# Mutating a minibinder against a PTS sugar transporter subunit IIA

Target, PTS sugar transporter subunit IIA from Microbacterium: MTVILSPLVGVVLPLADVPDQLFAQGAMGPGVAVEPPLEIVDVVSPVEGTLLQVFPHAFVVVTDEGVGVLVHLGLDTVQLQGEGFTPYAAKGDRVAAGTPVIAYDVPAIRAAGLASVVPVVVLERSADDVSLHAAEGAEITPGTPLLSV

Starting binder, 71 residues: SRRERRLAFFKRVIRLQFERAGVSDEDYRAIAEILDQLSDENARDLFFELVLPPQYSPDFLERIRAKYGVD

Computed backbone of the complex, before any changes:
């Protein structure tokens, strides 16, 4: 069993409520979302593992057991070409759970008119493989259990 | 097999992303064939390159073929 910790502070909401069909329909995988407060927040690795990819607006970390977790910062935020995001870590880095990966300037994303919600999804898994550990609507902090696989 | 399930997942997501971006079915089929030729690591890298920054220059297939040494 792999425990996936919240990568950031915020309010937990169903993945189905994310206003992006790729995430809401589960195409990227099962999971949940976190809506951060309107402030600059650090986004940390939800698991111990290796960063398979780091973009300004998203990262993927894989555990030694092969569980891949995508953390996507806001929606359509690739169009900002890195504005509002400061990476702390790079593709190939080994990270502990809780290691900072990206600083997320939520006010900047919201000022650009984009949604700030953060999908957290488990790649290559079905909904039946994943359990939610946080109540929908609950406030959550980094390092608190969010999902398990 | 695990590789077969992973490639099927990659292809499914890429197809959805290409439909959103207006990329042709012909280009999708070329990408699907390329994925079948790549190592597990390269297929994963290509998947993230196509899905997470989903903007495609007109020559993206040519660049991918050159980058990975495939036809």
């Amino acid at each position: 069993m792999t425990v996936i910790l919240s990568p950031l502070v915020g309010v937990v909401l169903p993945l189905a409520d994310v206003p992006d069909q790729l995430f809401a329909q589960g195409a990227m995988g099962p999971g949940v979302a976190v809506e951060p407060p309107l402030e600059i927040v650090d986004v940390v690795s939800p698991v111990e593992g290796t960063l398979l990819q780091v973009f300004p607006h998203a990262f993927v970390v894989v555990t030694d057991e092969g569980v891949g977790v995508l953390v996507h910062l806001g929606l359509d935020t690739v169009q900002l070409q890195g504005e509002g995001f400061t990476p702390y870590a790079a593709k190939g880095d080994r990270v502990a759970a809780g290691t900072p990966v990206i600083a997320y300037d939520v006010p900047a994303i919201r000022a650009a008119g984009l949604a700030s919600v953060v999908p957290v999804v488990v790649l290559e898994r079905s909904a039946d493989d994943v359990s939610l550990h946080a109540a929908e609507g609950a406030e959550i902090t980094p390092g608190t259990p969010l999902l398990s696989v | 097999s695990r590789r077969e399930r992973r490639l099927a997942f990659f292809k499914r997501v890429i197809r959805l992303q290409f439909e959103r971006a207006g990329v042709s079915d012909e280009d999708y089929r070329a990408i699907a064939e390329i994925l079948d030729q790549l190592s597990d690591e390269n297929a994963r890298d290509l998947f993230f390159e196509l899905v997470l920054p989903p903007q495609y220059s007109p020559d993206f297939l040519e660049r991918i073929r050159a980058k990975y040494g495939v036809d």

The site is a hydrophobic surface including target L22, M28, F55, V60, L70 and L123, accompanied by charged D20, K91 and E124. The binder meets it with helix 1, helix 3 and the following loop. All structures and binding effects here are computed predictions, not measurements.

Each mutant is built on the running best and compared with it. Mutated positions are always the binder's, and target residues are labelled as such.

## The two helix faces

The first mutation is F to I at position 48, where the helix 3 ring rests against target Q53, V60 and L123. Predicted affinity falls. Isoleucine keeps the first two contacts but misses target L123, probably for lack of reach.

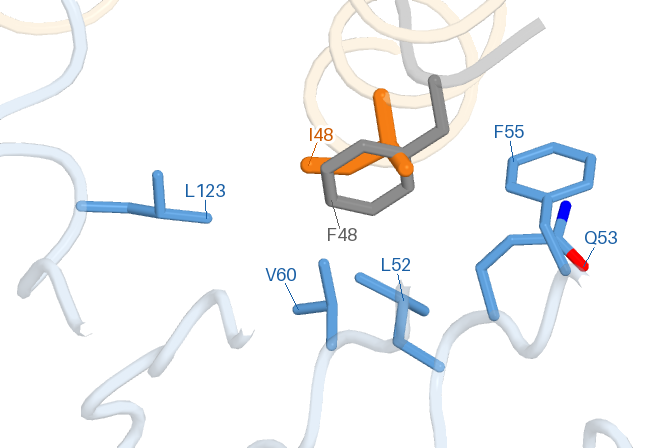
F to I at position 48, old side chain gray and new orange, with target Q53, V60 and L123 among the blue residues. Here and below, any dashes link polar atoms that lie close in one sampled model; the text goes by what most predictions agree on, which may be fewer bonds.

Next door, F to L at position 47 replaces a ring that only grazes target M28. This mutant is inferior by the score. Leucine makes no lasting target contact; the ring may have offered marginal packing or supported the binder's fold.

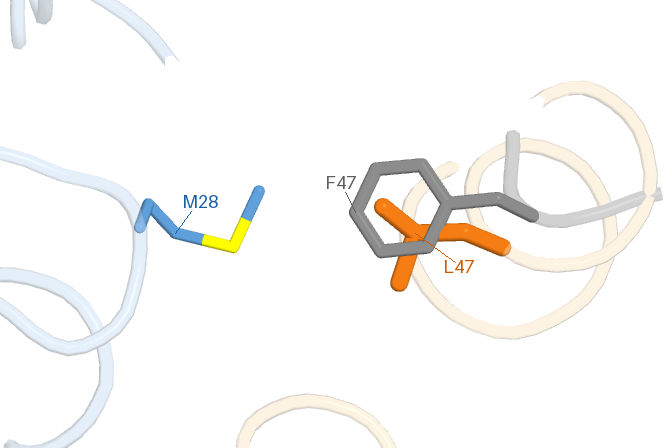
F to L at position 47, beside target M28.

On helix 1, V to W at position 13 comes with R to S at position 20. The valine brushes target A27 and M28, and the arginine forms a salt bridge with target D20. The pair is predicted to weaken binding greatly. No reliable bound arrangement emerges, so crowding by tryptophan and loss of the charge pair both remain possible causes.

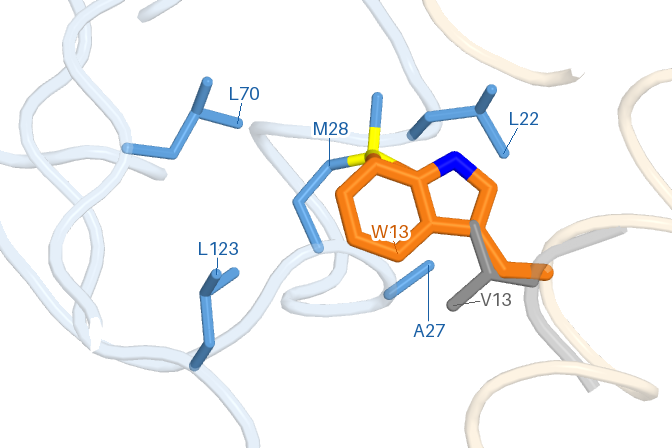
V to W at position 13, with target L22, A27 and M28.

## The end of helix 3 and its loop

Q to N at position 55 shortens a loop residue with no persistent target contact. The mutant is superior by the score and becomes the running best. Asparagine also stays clear of the target, so contacts do not explain the gain.

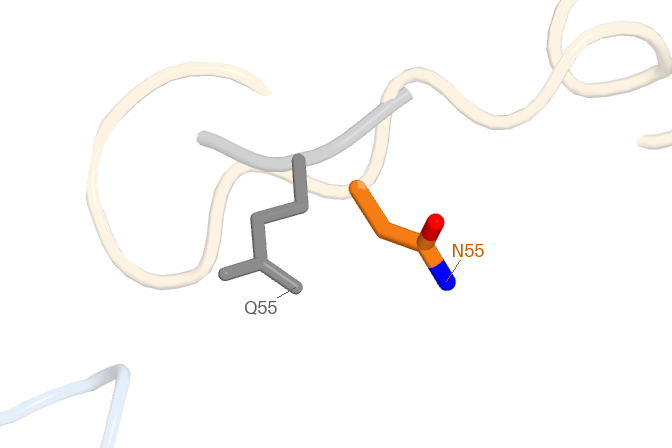
Q to N at position 55, with no target residue close enough to draw.

L to Y at position 52 alters a residue that lies against target F55 and L70 and makes a backbone hydrogen bond to target H57. Predicted affinity falls steeply. The binder can no longer be placed with confidence, suggesting that a larger, polar-tipped ring fits poorly here.

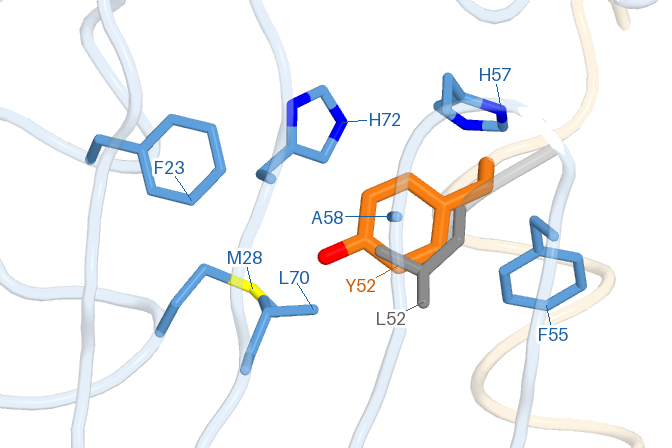
L to Y at position 52, among target F55, H57 and L70.

## Around target M28 and E124

Two mutations arrive together: F to Y at position 9, which contacts target M28 and E124, and Q to Y at position 17, which skims target L22. They are predicted to strengthen binding, and both are carried forward. Y9 retains its packing and adds a hydrogen bond to the backbone of target M28, while Y17 covers target L22 and M28. Either addition could help, and this mutant cannot separate them.

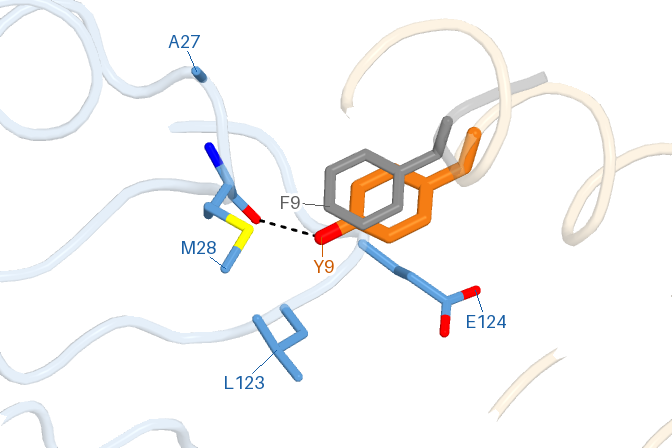
F to Y at position 9, with target A27, M28, L123 and E124.

F to P at position 48 removes a ring now touching target L52, Q53, V60 and L123. The result is inferior by the score. Proline reaches only target Q53 and may also distort the helix, since it lacks a backbone NH.

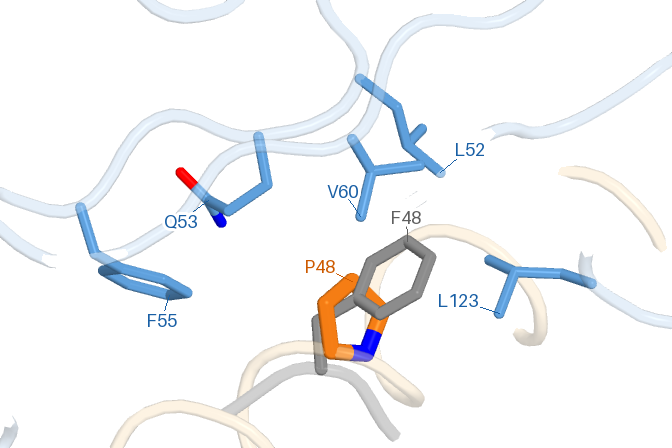
F to P at position 48, facing target L52, Q53, V60 and L123.

R to N at position 6 replaces an arginine that leans on target E124 and pairs with its charge. Predicted affinity drops. The short, neutral asparagine hardly reaches the glutamate, making the lost salt bridge the likely cause.

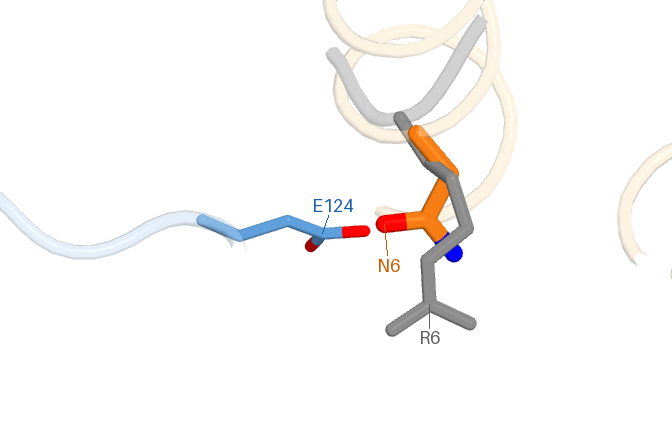
R to N at position 6, opposite target E124.

Another mutant changes that same arginine, R to H at position 6, along with L to W at position 16, where leucine lightly touches target L22 and A27. This is predicted to weaken binding. Histidine hydrogen-bonds to target E124, and tryptophan spreads over target L22, Q25 and A27. These contacts may not repay the missing salt bridge, though tryptophan could carry its own cost.

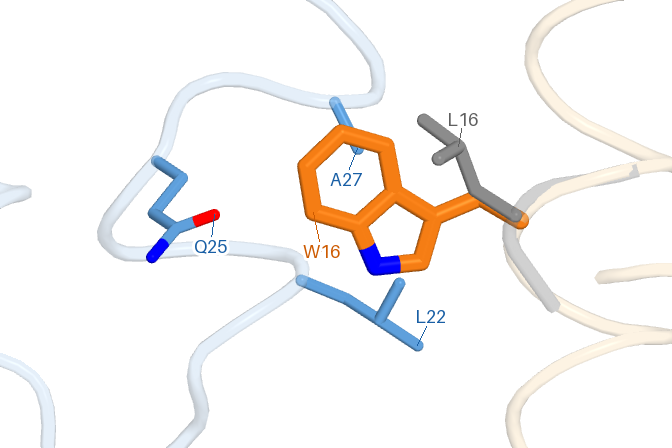
L to W at position 16, with target L22, Q25 and A27.

On helix 3, V to W at position 51 enlarges a side chain seated against target M28. By the score, the mutant is far inferior. Tryptophan touches target M28 and L70, but binder F48 loses target L52. The extra bulk plausibly disturbs how the helix sits.

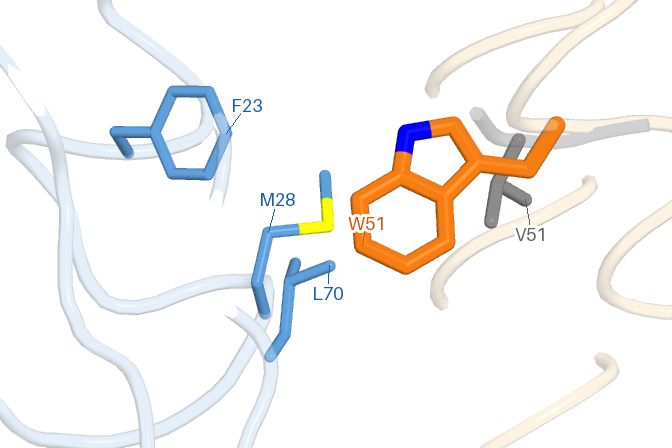
V to W at position 51, near target F23, M28 and L70.

## Helix 1 over target L22, A27 and M28

Y to V at position 17 exchanges the ring spanning target L22 and M28 for a small branched group. Predicted affinity falls. Valine holds only target L22, which suggests that reaching the methionine matters.

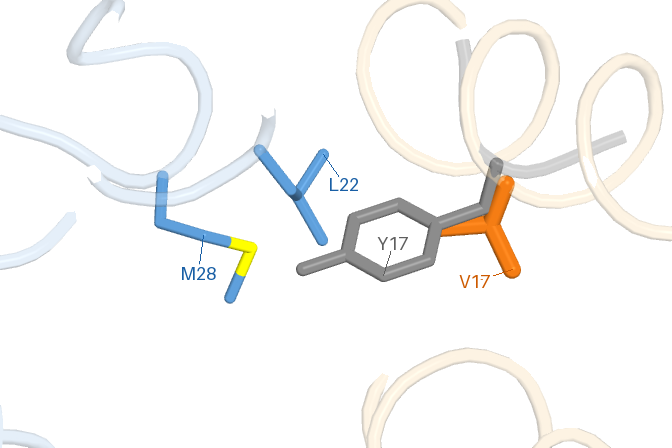
Y to V at position 17, with target L22 and M28.

Y to F at position 9 removes the hydroxyl from the residue bonded to the backbone of target M28, while Y to E at position 17 replaces the ring over target L22 and M28. Together they are predicted to weaken binding sharply. F9 still packs but forms no hydrogen bond, and E17 scarcely meets target L22. A carboxylate probably suits this greasy patch poorly, although both changes may contribute.

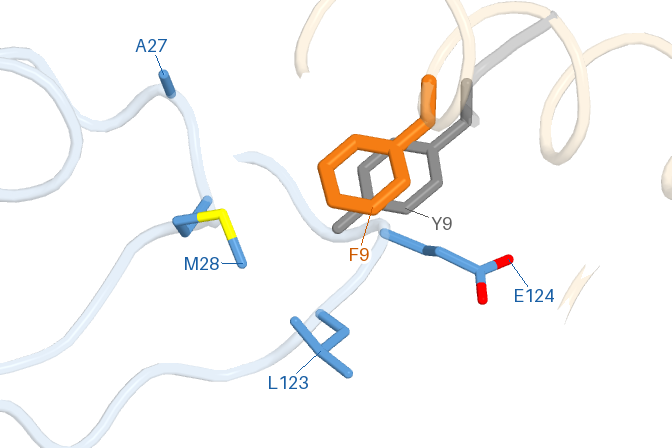
Y to F at position 9, beside target M28 and E124.

Y to A at position 17 trims the side chain covering target L22 and M28 to a methyl group. This mutant is inferior by the score. Alanine only grazes target L22, and binder V13 loses target M28. As with valine, the missing ring seems to leave the patch less well covered.

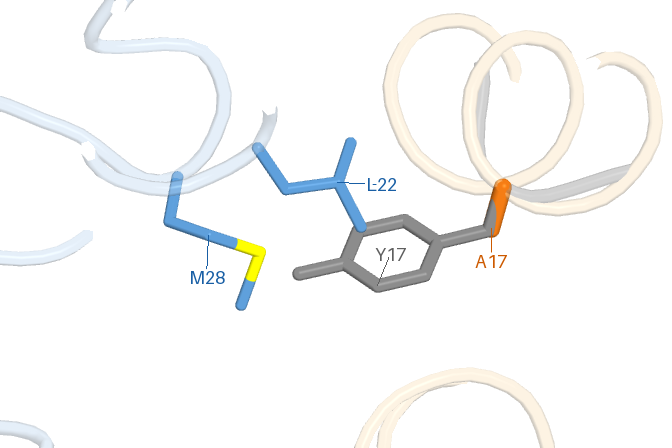
Y to A at position 17, facing target L22 and M28.

Y to V at position 9 is combined with V to T at position 13. Both old residues contact target M28, with the tyrosine also bonding to its backbone and touching target E124. There is a large fall in predicted affinity. V9 has no stable target contact, while T13 lies against target A27 and hydrogen-bonds to its backbone. That bond apparently cannot replace the lost interactions.

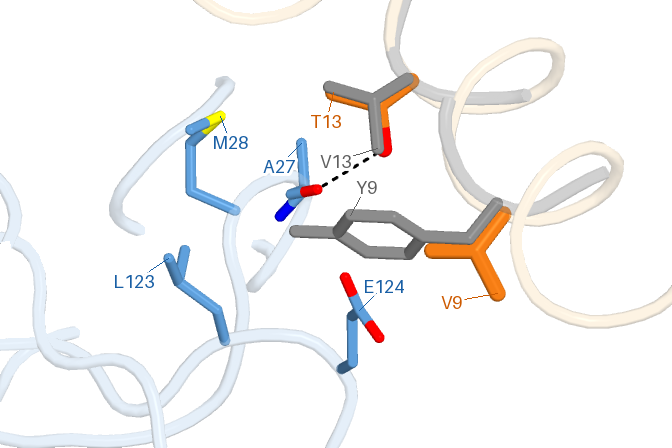
Y to V at position 9 and V to T at position 13, with target A27, M28 and E124.

## Across both helices and the loop

D to W at position 45 replaces the salt-bridge partner of target K91, and F to Y at position 48 adds a hydroxyl to the ring on target L52, Q53, V60 and L123. The combination is far inferior by the score. W45 settles on target L52, and Y48 trades target Q53 for a hydrogen bond to target E124. Losing the charge pair is a plausible cause, but the two effects are entangled.

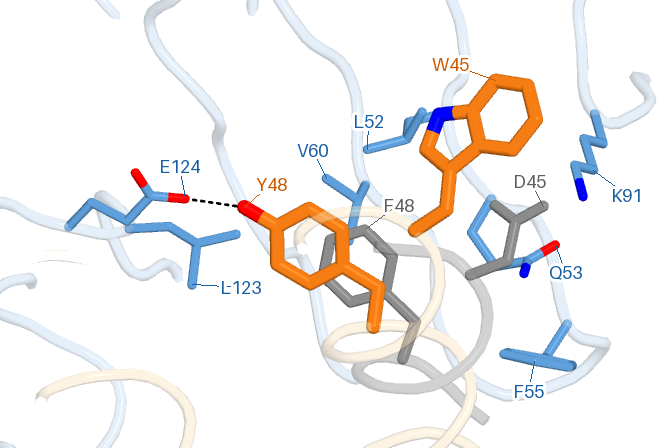
D to W at position 45 and F to Y at position 48, with target L52, V60, K91 and E124.

Y to N at position 9 changes the ring engaging target M28 and E124, alongside L to I at position 16, which brushes target L22 and A27. Predicted affinity falls a long way. N9 bonds to the backbone of target A27 and I16 contacts target L22, but binder Y17 loses target M28 and binder R20 loses its salt bridge. Helix 1 may have shifted in response to either mutation.

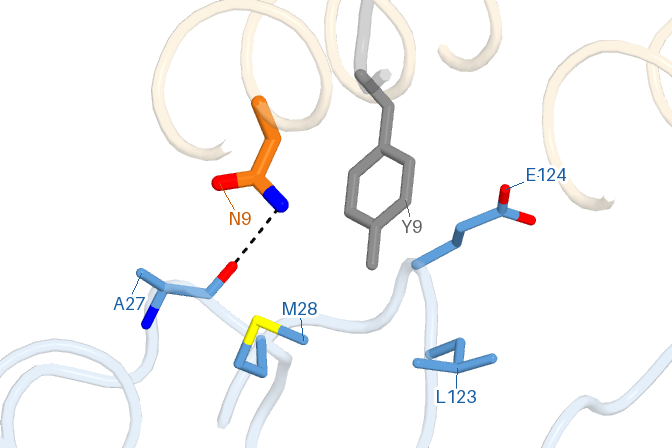
Y to N at position 9, near target A27, M28 and E124.

In the loop, P to Q at position 53 replaces a proline touching target F55 and V78. The mutation is predicted to strengthen binding and joins the running best. Glutamine keeps only target F55, so the contacts offer no clear explanation; a less constrained backbone is one possibility.

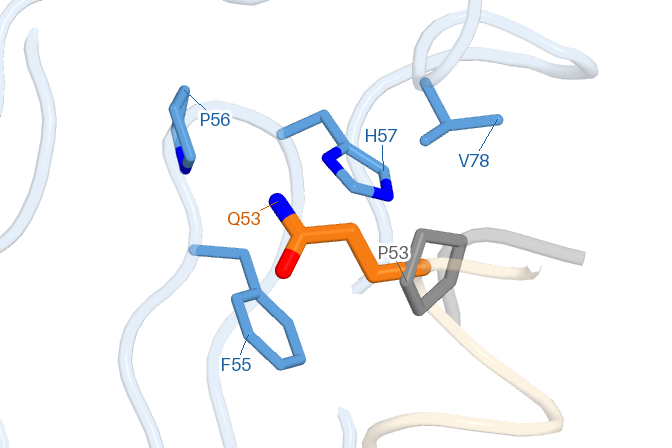
P to Q at position 53, with target F55, P56, H57 and V78.

D to L at position 45 puts a hydrophobic group in place of the aspartate paired with target K91. Predicted affinity drops sharply. Leucine makes only glancing contact with target L52, Q53 and K91, and helix 1 loses packing on target A27 and M28. This single mutation suggests that the salt bridge helps position the whole binder.

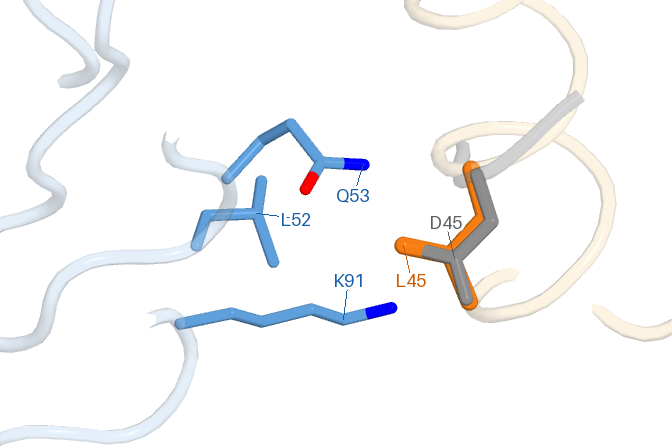
D to L at position 45, beside target L52, Q53 and K91.

## What this target wants from a binder

The overall best design carries F to Y at position 9, Q to Y at position 17, P to Q at position 53 and Q to N at position 55. It is far superior to the start by the score, and its interface is predicted with confidence.

Final sequence: SRRERRLAYFKRVIRLYFERAGVSDEDYRAIAEILDQLSDENARDLFFELVLQPNYSPDFLERIRAKYGVD

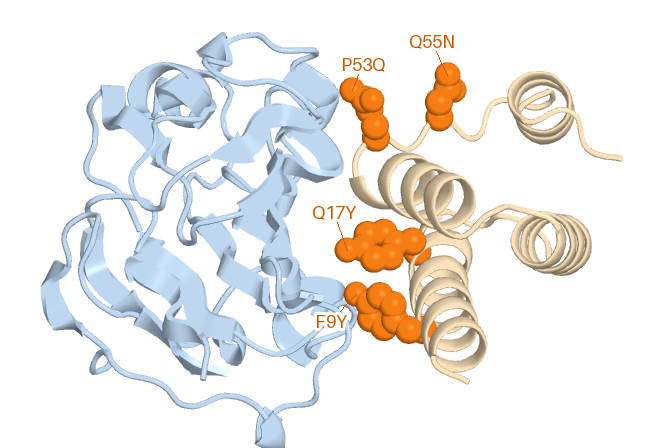
The final complex, with the target pale blue, the binder pale orange and side chains that differ from the start as orange spheres.

The predictions favor tyrosines at binder positions 9 and 17, one bonding to the backbone of target M28 and the other covering target L22 and M28. On helix 3 they favor phenylalanines at 47 and 48, a compact valine at 51 and leucine at 52. In the loop, glutamine at 53 and asparagine at 55 are preferred without adding contacts.

They also favor keeping the charge pairs of binder R6 with target E124 and binder D45 with target K91. The case for binder R20 opposite target D20, and for valine at 13, is less certain because those positions change only in double mutants.

The changes to avoid, by these predictions, are bulky rings at 51 or 52, smaller side chains at 17, 48 and probably 9, and giving up a salt bridge for hydrophobic contact.